The target is a putative pterin-4-alpha-carbinolamine dehydratase from Deinococci.

Target sequence: MATKLGEKEIENALKNLPGWQLTQGRIEKTYKFDSYAHGVSFAVRVALLAEKTNHHPDSLEIMWGRVKVAYVTHSAGGVTPLDLEAAAQVDALA

Starting antibody Fv, with heavy (HC) and light (LC) chains each numbered sequentially: VH: QVQLQQSGPRLVRPSQTLSLTCAISGDSISNRLLFWSWIRQSPSRGLEWLGRTFAGGGGQNDYAVSVKSRITVNPDTSRNQFTLQLNSVTPEDTALYYCARSPLISNAFDIWGQGTLVTVSS VL: QSALTQPASVSGSPGQSITISCTGTSSLIGDNDFLSWYQQHPDKAPKVLLYEVSKRPSGVSSRFSGSKSGNTASLTISGLQAEDQADYHCSSLTDSRTFVFGGGTKLTVL

Here is the predicted structure of the unmutated complex.
């Protein structure tokens, strides 16, 4: 049911979501943490949010002091409003 | 149908805080795709956007440079409303105040409140 | 004054087409598609006519159209009618996530 957004529409929406970027057909953001454990804790909360909302990150990468979150809607072949909503929700967890 | 209903005092004394409330029906202030703004209108400055809240997302607020030091926009999720607080008002803050909704994608003010004329005077 | 410049007034006769301009910078108009137009009748709140330069919300007459060229956006009203007599405002979302409105244009239908 979600409608694929055009590249211009995505870039326009991302002006309202600081730190999120359109990269190779996905929206992505990297969050920084002062410890690996804090990053793991954040990533777990993102994963639990995904289960609650039934919309999962395309990738969720835990790195040293950083966590990268990426969204795309594969069934629509691109980024949709569901991905933008998820991005806003993940920001609220940080 | 989405409606924005404004309330608040019509007269405020100089140096005091102007406070207005915008109650939302037919939509949720926690909608993750919507921004909620205050805009004012005066004969000398026309329409002037003051600030907005993104209560459904990262919680960021954006404010116009001209009022940034004096303004706060506060969401109240339990009452499905948001407020404007403008501190240290002067007669130049006399204006017709509107609340308005804008979608994150379109960035257009597609629903407006009815307007509240606020006079700042001794 | 506003960083978006509109003529203070324009006039036209019923049945004519008129155009209202909104001029700014490349950051506000030329390289920016977040330009909207609003109609405001006396004692009423503004009503969105166009967004993203030329897109019309559901319920807005096709007599209203929008375009831009360089740093100037244009609202065109075709088949002018008496009820089109109103104030018209343009607005743009800045790169700093703030909004700017034009000074407004009073349209008089003769």
């Amino acid at each position: 049911m979600a409608t694929k957004l055009g590249e211009k529409e995505i870039e326009n929406a991302l002006k309202n979501l600081p730190g999120w970027q359109l990269t190779q057909g996905r929206i992505e953001k990297t969050y920084k943490f002062d410890s690996y454990a804090h990053g793991v804790s954040f990533a777990v909360r993102v994963a639990l949010l995904a289960e609650k909302t039934n919309h999962h990150p395309d990738s969720l990468e835990i790195m040293w002091g950083r966590v990268k979150v990426a969204y795309v809607t594969h069934s629509a072949g691109g980024v949709t409003p569901l991905d933008l909503e998820a991005a806003a929700q993940v920001d609220a967890l940080a | 149908q989405v409606q924005l209903q404004q309330s608040g005092p019509r007269l405020v004394r100089p140096s005091q805080t102007l406070s207005l409330t915008c109650a939302i029906s037919g939509d949720s202030i926690s909608n993750r795709l919507l921004f909620w703004s205050w805009i004012r209108q005066s004969p000398s400055r026309g329409l002037e956007w003051l600030g907005r809240t993104f209560a459904g997302g990262g919680g960021q607020n954006d404010y116009a440079v001209s009022v940034k030091s004096r303004i706060t926009v506060n969401p109240d999720t339990s009452r499905n409303q948001f407020t404007l607080q403008l501190n240290s008002v002067t007669p130049e803050d006399t204006a017709l105040y509107y609340c308005a909704r804008s979608p994150l994608i379109s960035n257009a003010f597609d629903i407006w409140g009815q307007g509240t004329l606020v006079t700042v005077s001794s | 004054q506003s960083a978006l410049t509109q003529p203070a007034s324009v006039s036209g006769s019923p049945g004519q087409s008129i155009t209202i301009s909104c001029t700014g910078t490349s950051s506000l108009i030329g390289d920016n598609d977040f330009l909207s137009w609003y109609q405001q009748h006396p004692d009423k709140a503004p009503k969105v006519l166009l967004y993203e330069v030329s897109k019309r919300p559901s319920g807005v007459s096709s007599r209203f159209s929008g375009s831009k060229s360089g740093n100037t956006a244009s609202l065109t009203i075709s088949g002018l009618q008496a009820e089109d007599q109103a104030d018209y405002h343009c607005s743009s979302l800045t790169d700093s996530r703030t909004f700017v409105f034009g000074g407004g244009t009073k349209l008089t239908v003769l």

All structures and changes in binding described here come from computation, not experiment.

Swapping HC arginine 52 to threonine and HC asparagine 107 to glutamine yields a candidate predicted to grip the target less firmly than the starting baseline. Both original residues hydrogen-bond to target Asn16. The candidate cannot be placed reliably, but the shorter threonine may fail to reach that amide, and the longer glutamine may overshoot it. Neither swap is kept.

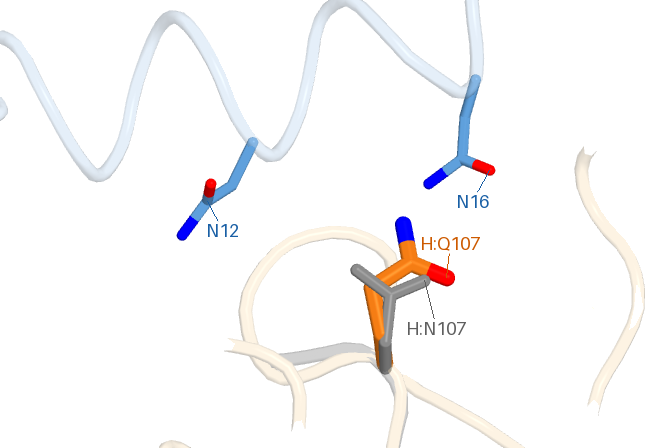
HC asparagine 107 (gray) to glutamine (orange), laid onto the baseline pose, with target Asn12 and Asn16 (blue). Each close-up shows one of several predicted models, with close polar atoms joined by dashes; the text counts only contacts that most of the models share.

The swap of HC glycine 56 to serine is predicted to be affinity-reducing. Gly56 only grazes target Gln89, and the candidate's pose is uncertain, so contacts do not explain the loss. The loop may need a backbone shape that glycine adopts more easily. Glycine stays.

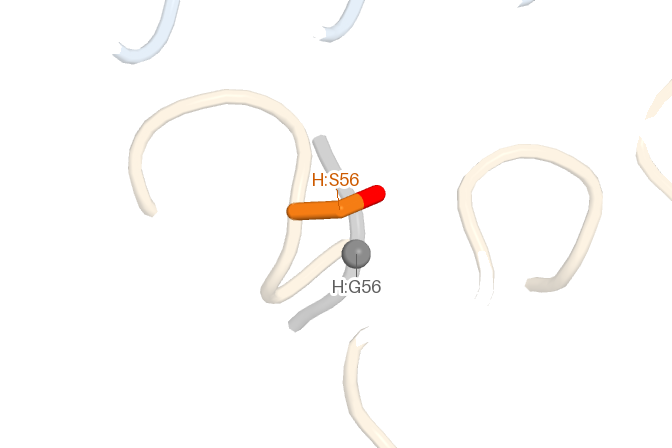
HC glycine 56 to serine, with no target residue near enough to be drawn.

Following the swaps of HC phenylalanine 35 to glutamine and LC lysine 55 to histidine, the modelled complex shows impaired binding. In the baseline, Phe35 rests against target Asn16 and Lys55 forms a salt bridge with target Glu9. No dependable new pose emerges. Losing either the aromatic surface or the full positive charge could be responsible, and both swaps are dropped.

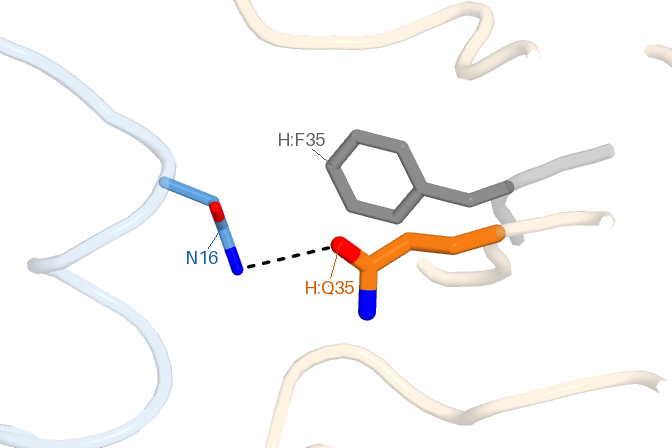
HC phenylalanine 35 to glutamine, with target Asn16.

With HC leucine 104 to phenylalanine, predicted affinity falls. Leu104 lies against target Ala13, Asn16 and Leu17, and its backbone hydrogen-bonds to Asn16. The new contacts are unresolved, but a rigid ring is plausibly too bulky for this spot at the end of a target helix. Leucine remains.

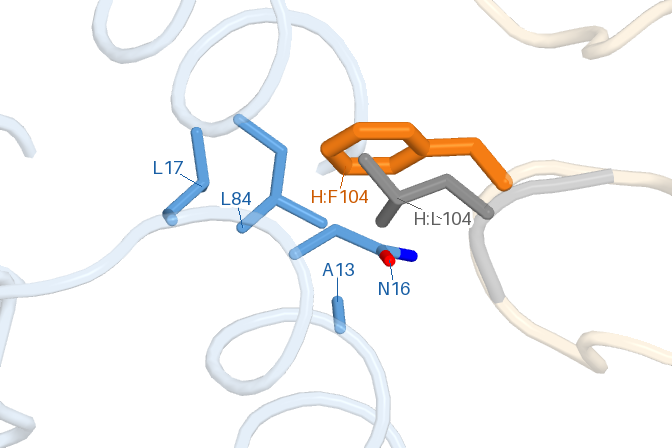
HC leucine 104 to phenylalanine, with target Ala13, Asn16, Leu17 and Leu84.

Consider HC leucine 104 to isoleucine together with LC phenylalanine 34 to tyrosine. The pair leaves predicted binding about the same. Ile104 keeps leucine's packing partners and backbone hydrogen bond, while Tyr34, like phenylalanine, lies against target Asn12 and Lys15. Similar size and character seem sufficient to preserve the fit, and the baseline stands.

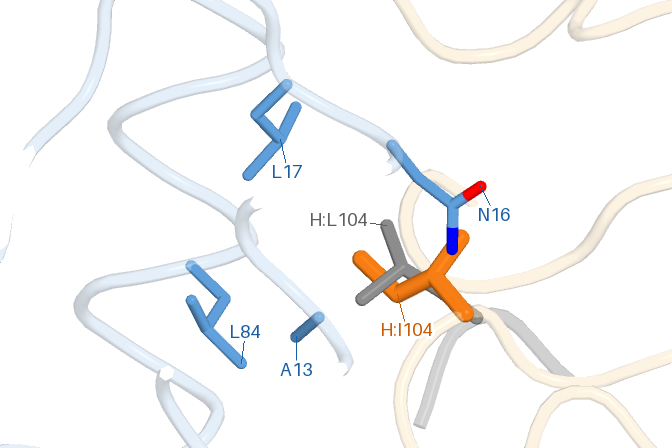
HC leucine 104 to isoleucine, with target Ala13, Asn16, Leu17 and Leu84.

Swapping LC lysine 55 to valine yields a binder expected to hold the target less firmly than the baseline. Its placement is uncertain, but a short, neutral side chain cannot reproduce the salt bridge to target Glu9. Because this swap comes alone, it suggests that the charge pair matters. Lysine is retained.

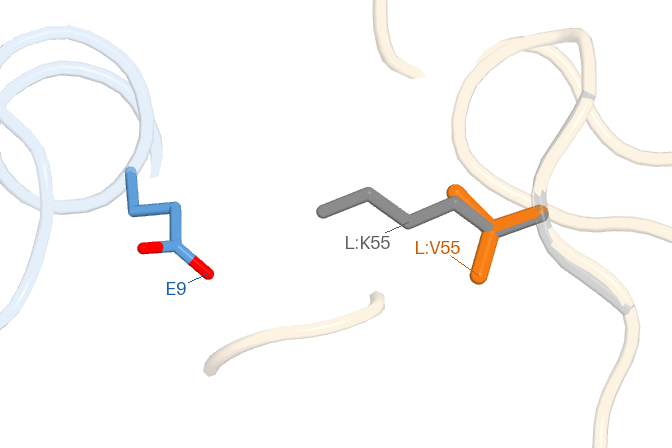
LC lysine 55 to valine, laid onto the baseline pose, with target Glu9.

HC arginine 32 to tyrosine is computed to be strongly affinity-enhancing. Arg32 lies along target Glu85 and Gln89 and forms a salt bridge with Glu85, whereas Tyr32 covers Ala88 and Gln89. Elsewhere, LC Leu93 gains contact with target Lys15, and HC Leu104 stops packing against target Asn16. The small alanine probably leaves room for a ring to lie on the helix, which may be worth more than an exposed ion pair. This candidate becomes the baseline.

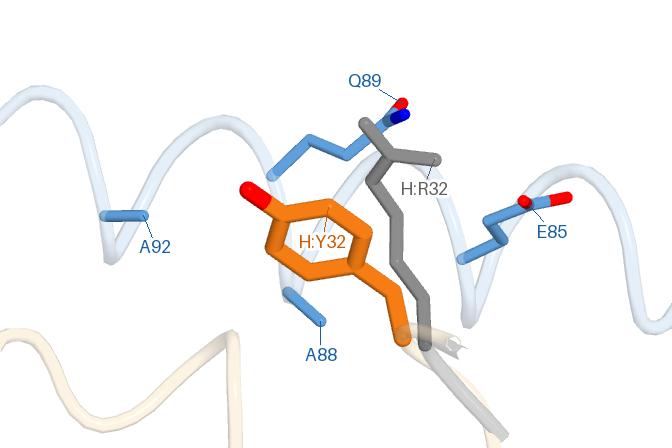
HC arginine 32 to tyrosine, with target Glu85, Ala88, Gln89 and Ala92.

Following HC phenylalanine 54 to isoleucine and LC threonine 94 to glutamate, the complex shows severely impaired predicted binding. Phe54 spans target Leu17 and Ala88, while Thr94 merely brushes target Lys15. Loss of the ring over that nonpolar patch is a plausible cause, but the swaps are not separated and the new pose is unreliable. Both are discarded.

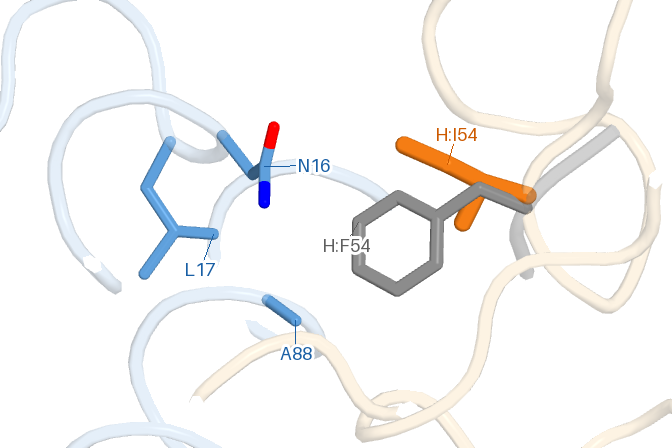
HC phenylalanine 54 to isoleucine, with target Asn16, Leu17 and Ala88.

With HC isoleucine 105 to valine and LC lysine 55 to tyrosine, computed affinity falls sharply. In the baseline, Ile105 nestles against target Leu5, Pro81 and Leu84, and Lys55 pairs with target Glu9. The candidate has no trustworthy pose. It trims a hydrophobic side chain and removes a charge, either of which could hurt, so the baseline is unchanged.

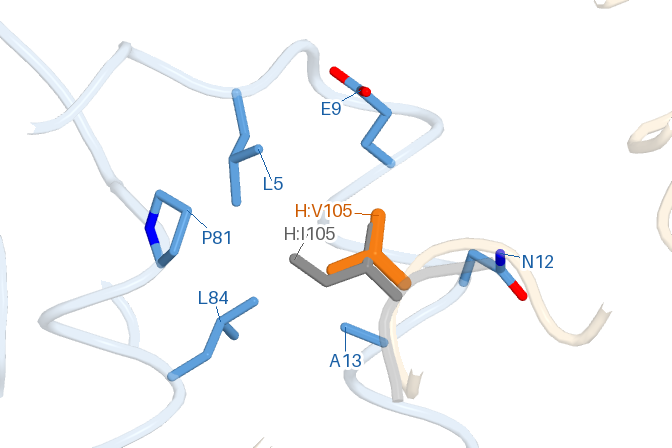
HC isoleucine 105 to valine, with target residues including Leu5, Pro81 and Leu84.

Take HC glutamine 60 to arginine. It greatly hurts predicted binding. Gln60 has no stable target contact in this baseline, and Arg60 only skims target Asp91. Packing even appears between HC Tyr32 and target Glu85, HC Leu104 and target Asn16, and LC Arg97 and target Lys15. The contacts do not account for the loss, and the candidate is set aside.

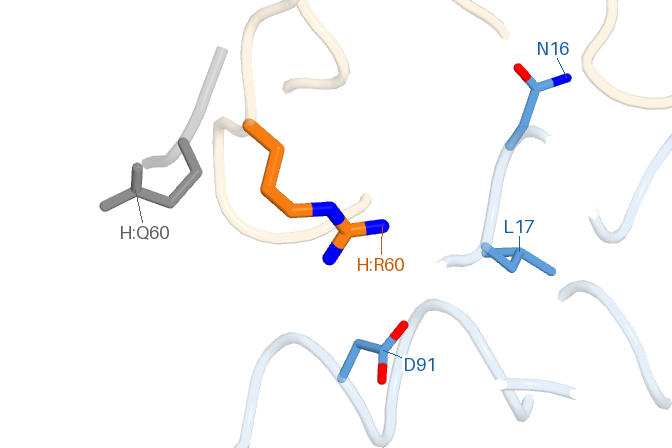
HC glutamine 60 to arginine, with target Asn16, Leu17 and Asp91.

Combining HC glutamine 60 to arginine with LC phenylalanine 34 to valine yields a binder predicted to grip more firmly than the baseline. Arg60 makes no lasting contact, and Val34 keeps the packing against target Asn12 and Lys15. New hydrogen bonds join HC Asn107 to the target's Asn12 backbone and LC Asn32 to target Lys15, while HC Leu104 regains packing with target Asn16. HC Phe54 loses target Leu17, and LC Asp95 loses its salt bridge to target Lys15.

Since Arg60 alone fares badly, valine appears to supply the gain in this pairing, perhaps because its smaller size lets neighboring loops settle against the helix. Both swaps enter the baseline.

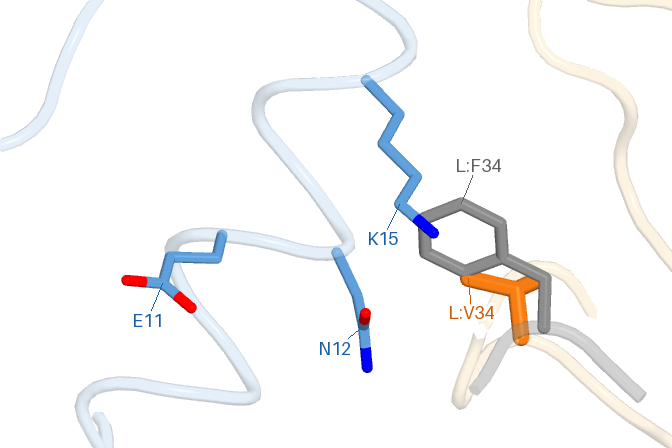
LC phenylalanine 34 to valine, with target Glu11, Asn12 and Lys15.

The pairing of HC glycine 57 to alanine and LC asparagine 32 to proline is predicted to be affinity-enhancing. Ala57 gives up glycine's faint contact with target Ala88 and Ala92, and Pro32 packs against target Lys15 instead of hydrogen-bonding to it. Target Lys8 trades its salt bridge with LC Asp33 for a hydrogen bond to the LC Asp31 backbone. HC Phe54 recovers target Leu17, and HC Leu104 shifts its packing from target Asn16 to Leu84. Proline may stiffen its loop usefully, although neither swap can be credited alone. Both are carried forward.

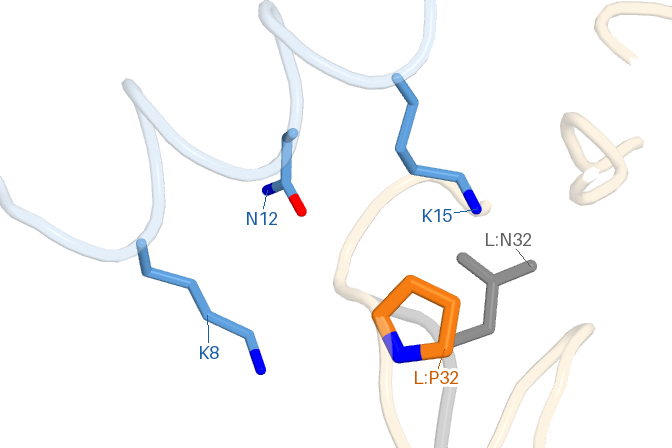
LC asparagine 32 to proline, with target Lys8, Asn12 and Lys15.

Following HC phenylalanine 54 to tryptophan and HC isoleucine 105 to leucine, the modelled complex shows much weaker binding. Trp54 still covers target Leu17 and Ala88, but Leu105 meets target Leu5 in place of Pro81 and Leu84. HC Leu33 loses target Leu84 and Glu85, and HC Tyr32 slips from target Ala88 to Glu85. The altered shapes seem to unseat the HC from this helix, outweighing contacts restored at target Lys8 and Asn16. Neither swap is kept.

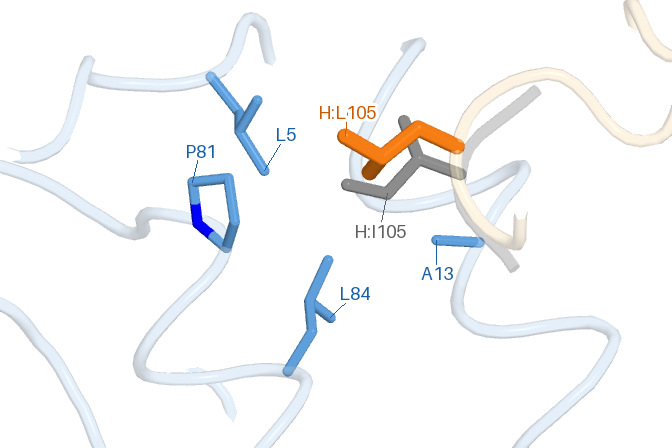
HC isoleucine 105 to leucine, with target Leu5, Ala13, Pro81 and Leu84.

With HC phenylalanine 35 to leucine and HC glycine 56 to tyrosine, expected affinity falls. Leu35 loses the ring's contact with target Asn16. Tyr56 settles on target Ala88 and Ala92, which glycine only grazes, but HC Phe54 leaves target Leu17 and Ala88, and HC Leu104 shifts from target Leu84 to Asn16. The new ring may compete with Phe54 for the same surface, though either swap could cause the decline. The baseline holds.

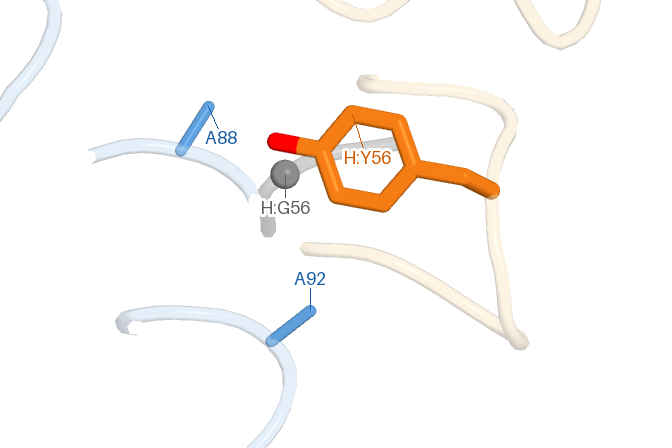
HC glycine 56 to tyrosine, with the baseline laid onto the candidate's pose, beside target Ala88 and Ala92.

Consider LC arginine 97 to tyrosine. It hurts predicted binding. Arg97 lies against target Asn16 and Pro18, whereas Tyr97 meets Lys15 and Pro18. HC Leu104 gains packing against target Asn16 but loses its backbone hydrogen bond to that residue and its contact with target Leu84. Arginine may therefore help organize the interface around Asn16, and it is retained.

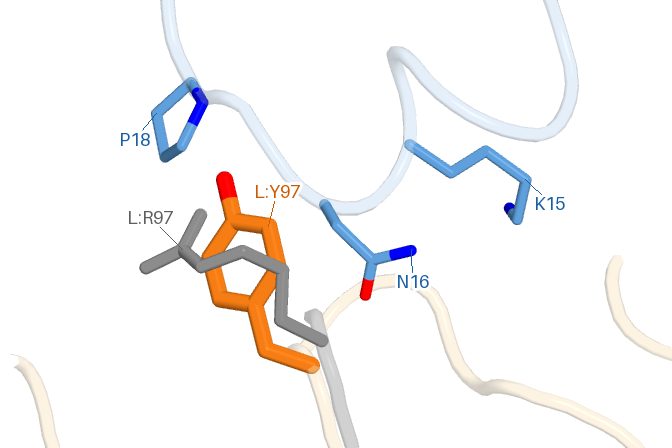
LC arginine 97 to tyrosine, with target Lys15, Asn16 and Pro18.

The best design overall carries HC Tyr32, Ala57 and Arg60 with LC Pro32 and Val34. Its interface is modelled with confidence, and it is predicted to bind far better than the starting antibody.

Final sequence: VH: QVQLQQSGPRLVRPSQTLSLTCAISGDSISNYLLFWSWIRQSPSRGLEWLGRTFAGAGGRNDYAVSVKSRITVNPDTSRNQFTLQLNSVTPEDTALYYCARSPLISNAFDIWGQGTLVTVSS VL: QSALTQPASVSGSPGQSITISCTGTSSLIGDPDVLSWYQQHPDKAPKVLLYEVSKRPSGVSSRFSGSKSGNTASLTISGLQAEDQADYHCSSLTDSRTFVFGGGTKLTVL

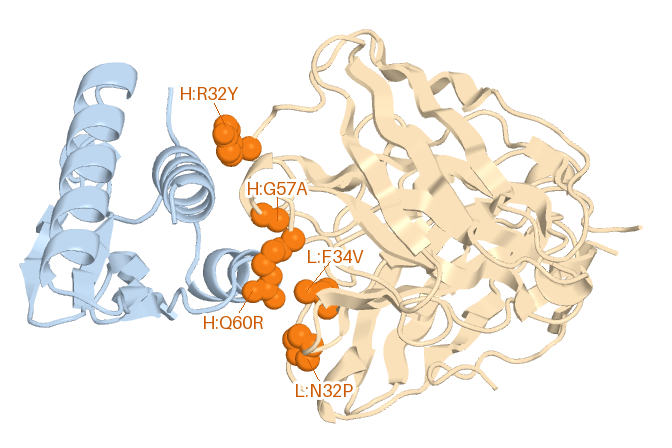
The whole final complex, with the target pale blue, the binder pale orange and side chains that differ from the start as orange spheres.

Against this target, the predictions favor a binder that surrounds Asn16, with hydrogen bonds from HC Arg52, Asn107 and the Leu104 backbone, and packing from HC Phe35 and LC Arg97. The target's nonpolar surface at Ala13, Leu17, Pro81, Leu84 and Ala88 is best served by closely matched shapes: tyrosine at HC 32, phenylalanine at HC 54, leucine or perhaps isoleucine at HC 104, and isoleucine at HC 105. On the LC, the predictions favor Lys55 opposite target Glu9, and compact Val34 and Pro32 near target Lys15, although each of those two swaps is tested only with an HC partner.

The predictions disfavor a phenyl ring at HC 104, serine at HC 56, tyrosine at LC 97, loss of the LC Lys55 charge, and HC Arg60 without LC Val34. Candidates that reshape HC 54 or 105, or replace the partners of target Asn16, are also best avoided, even when they add contacts elsewhere.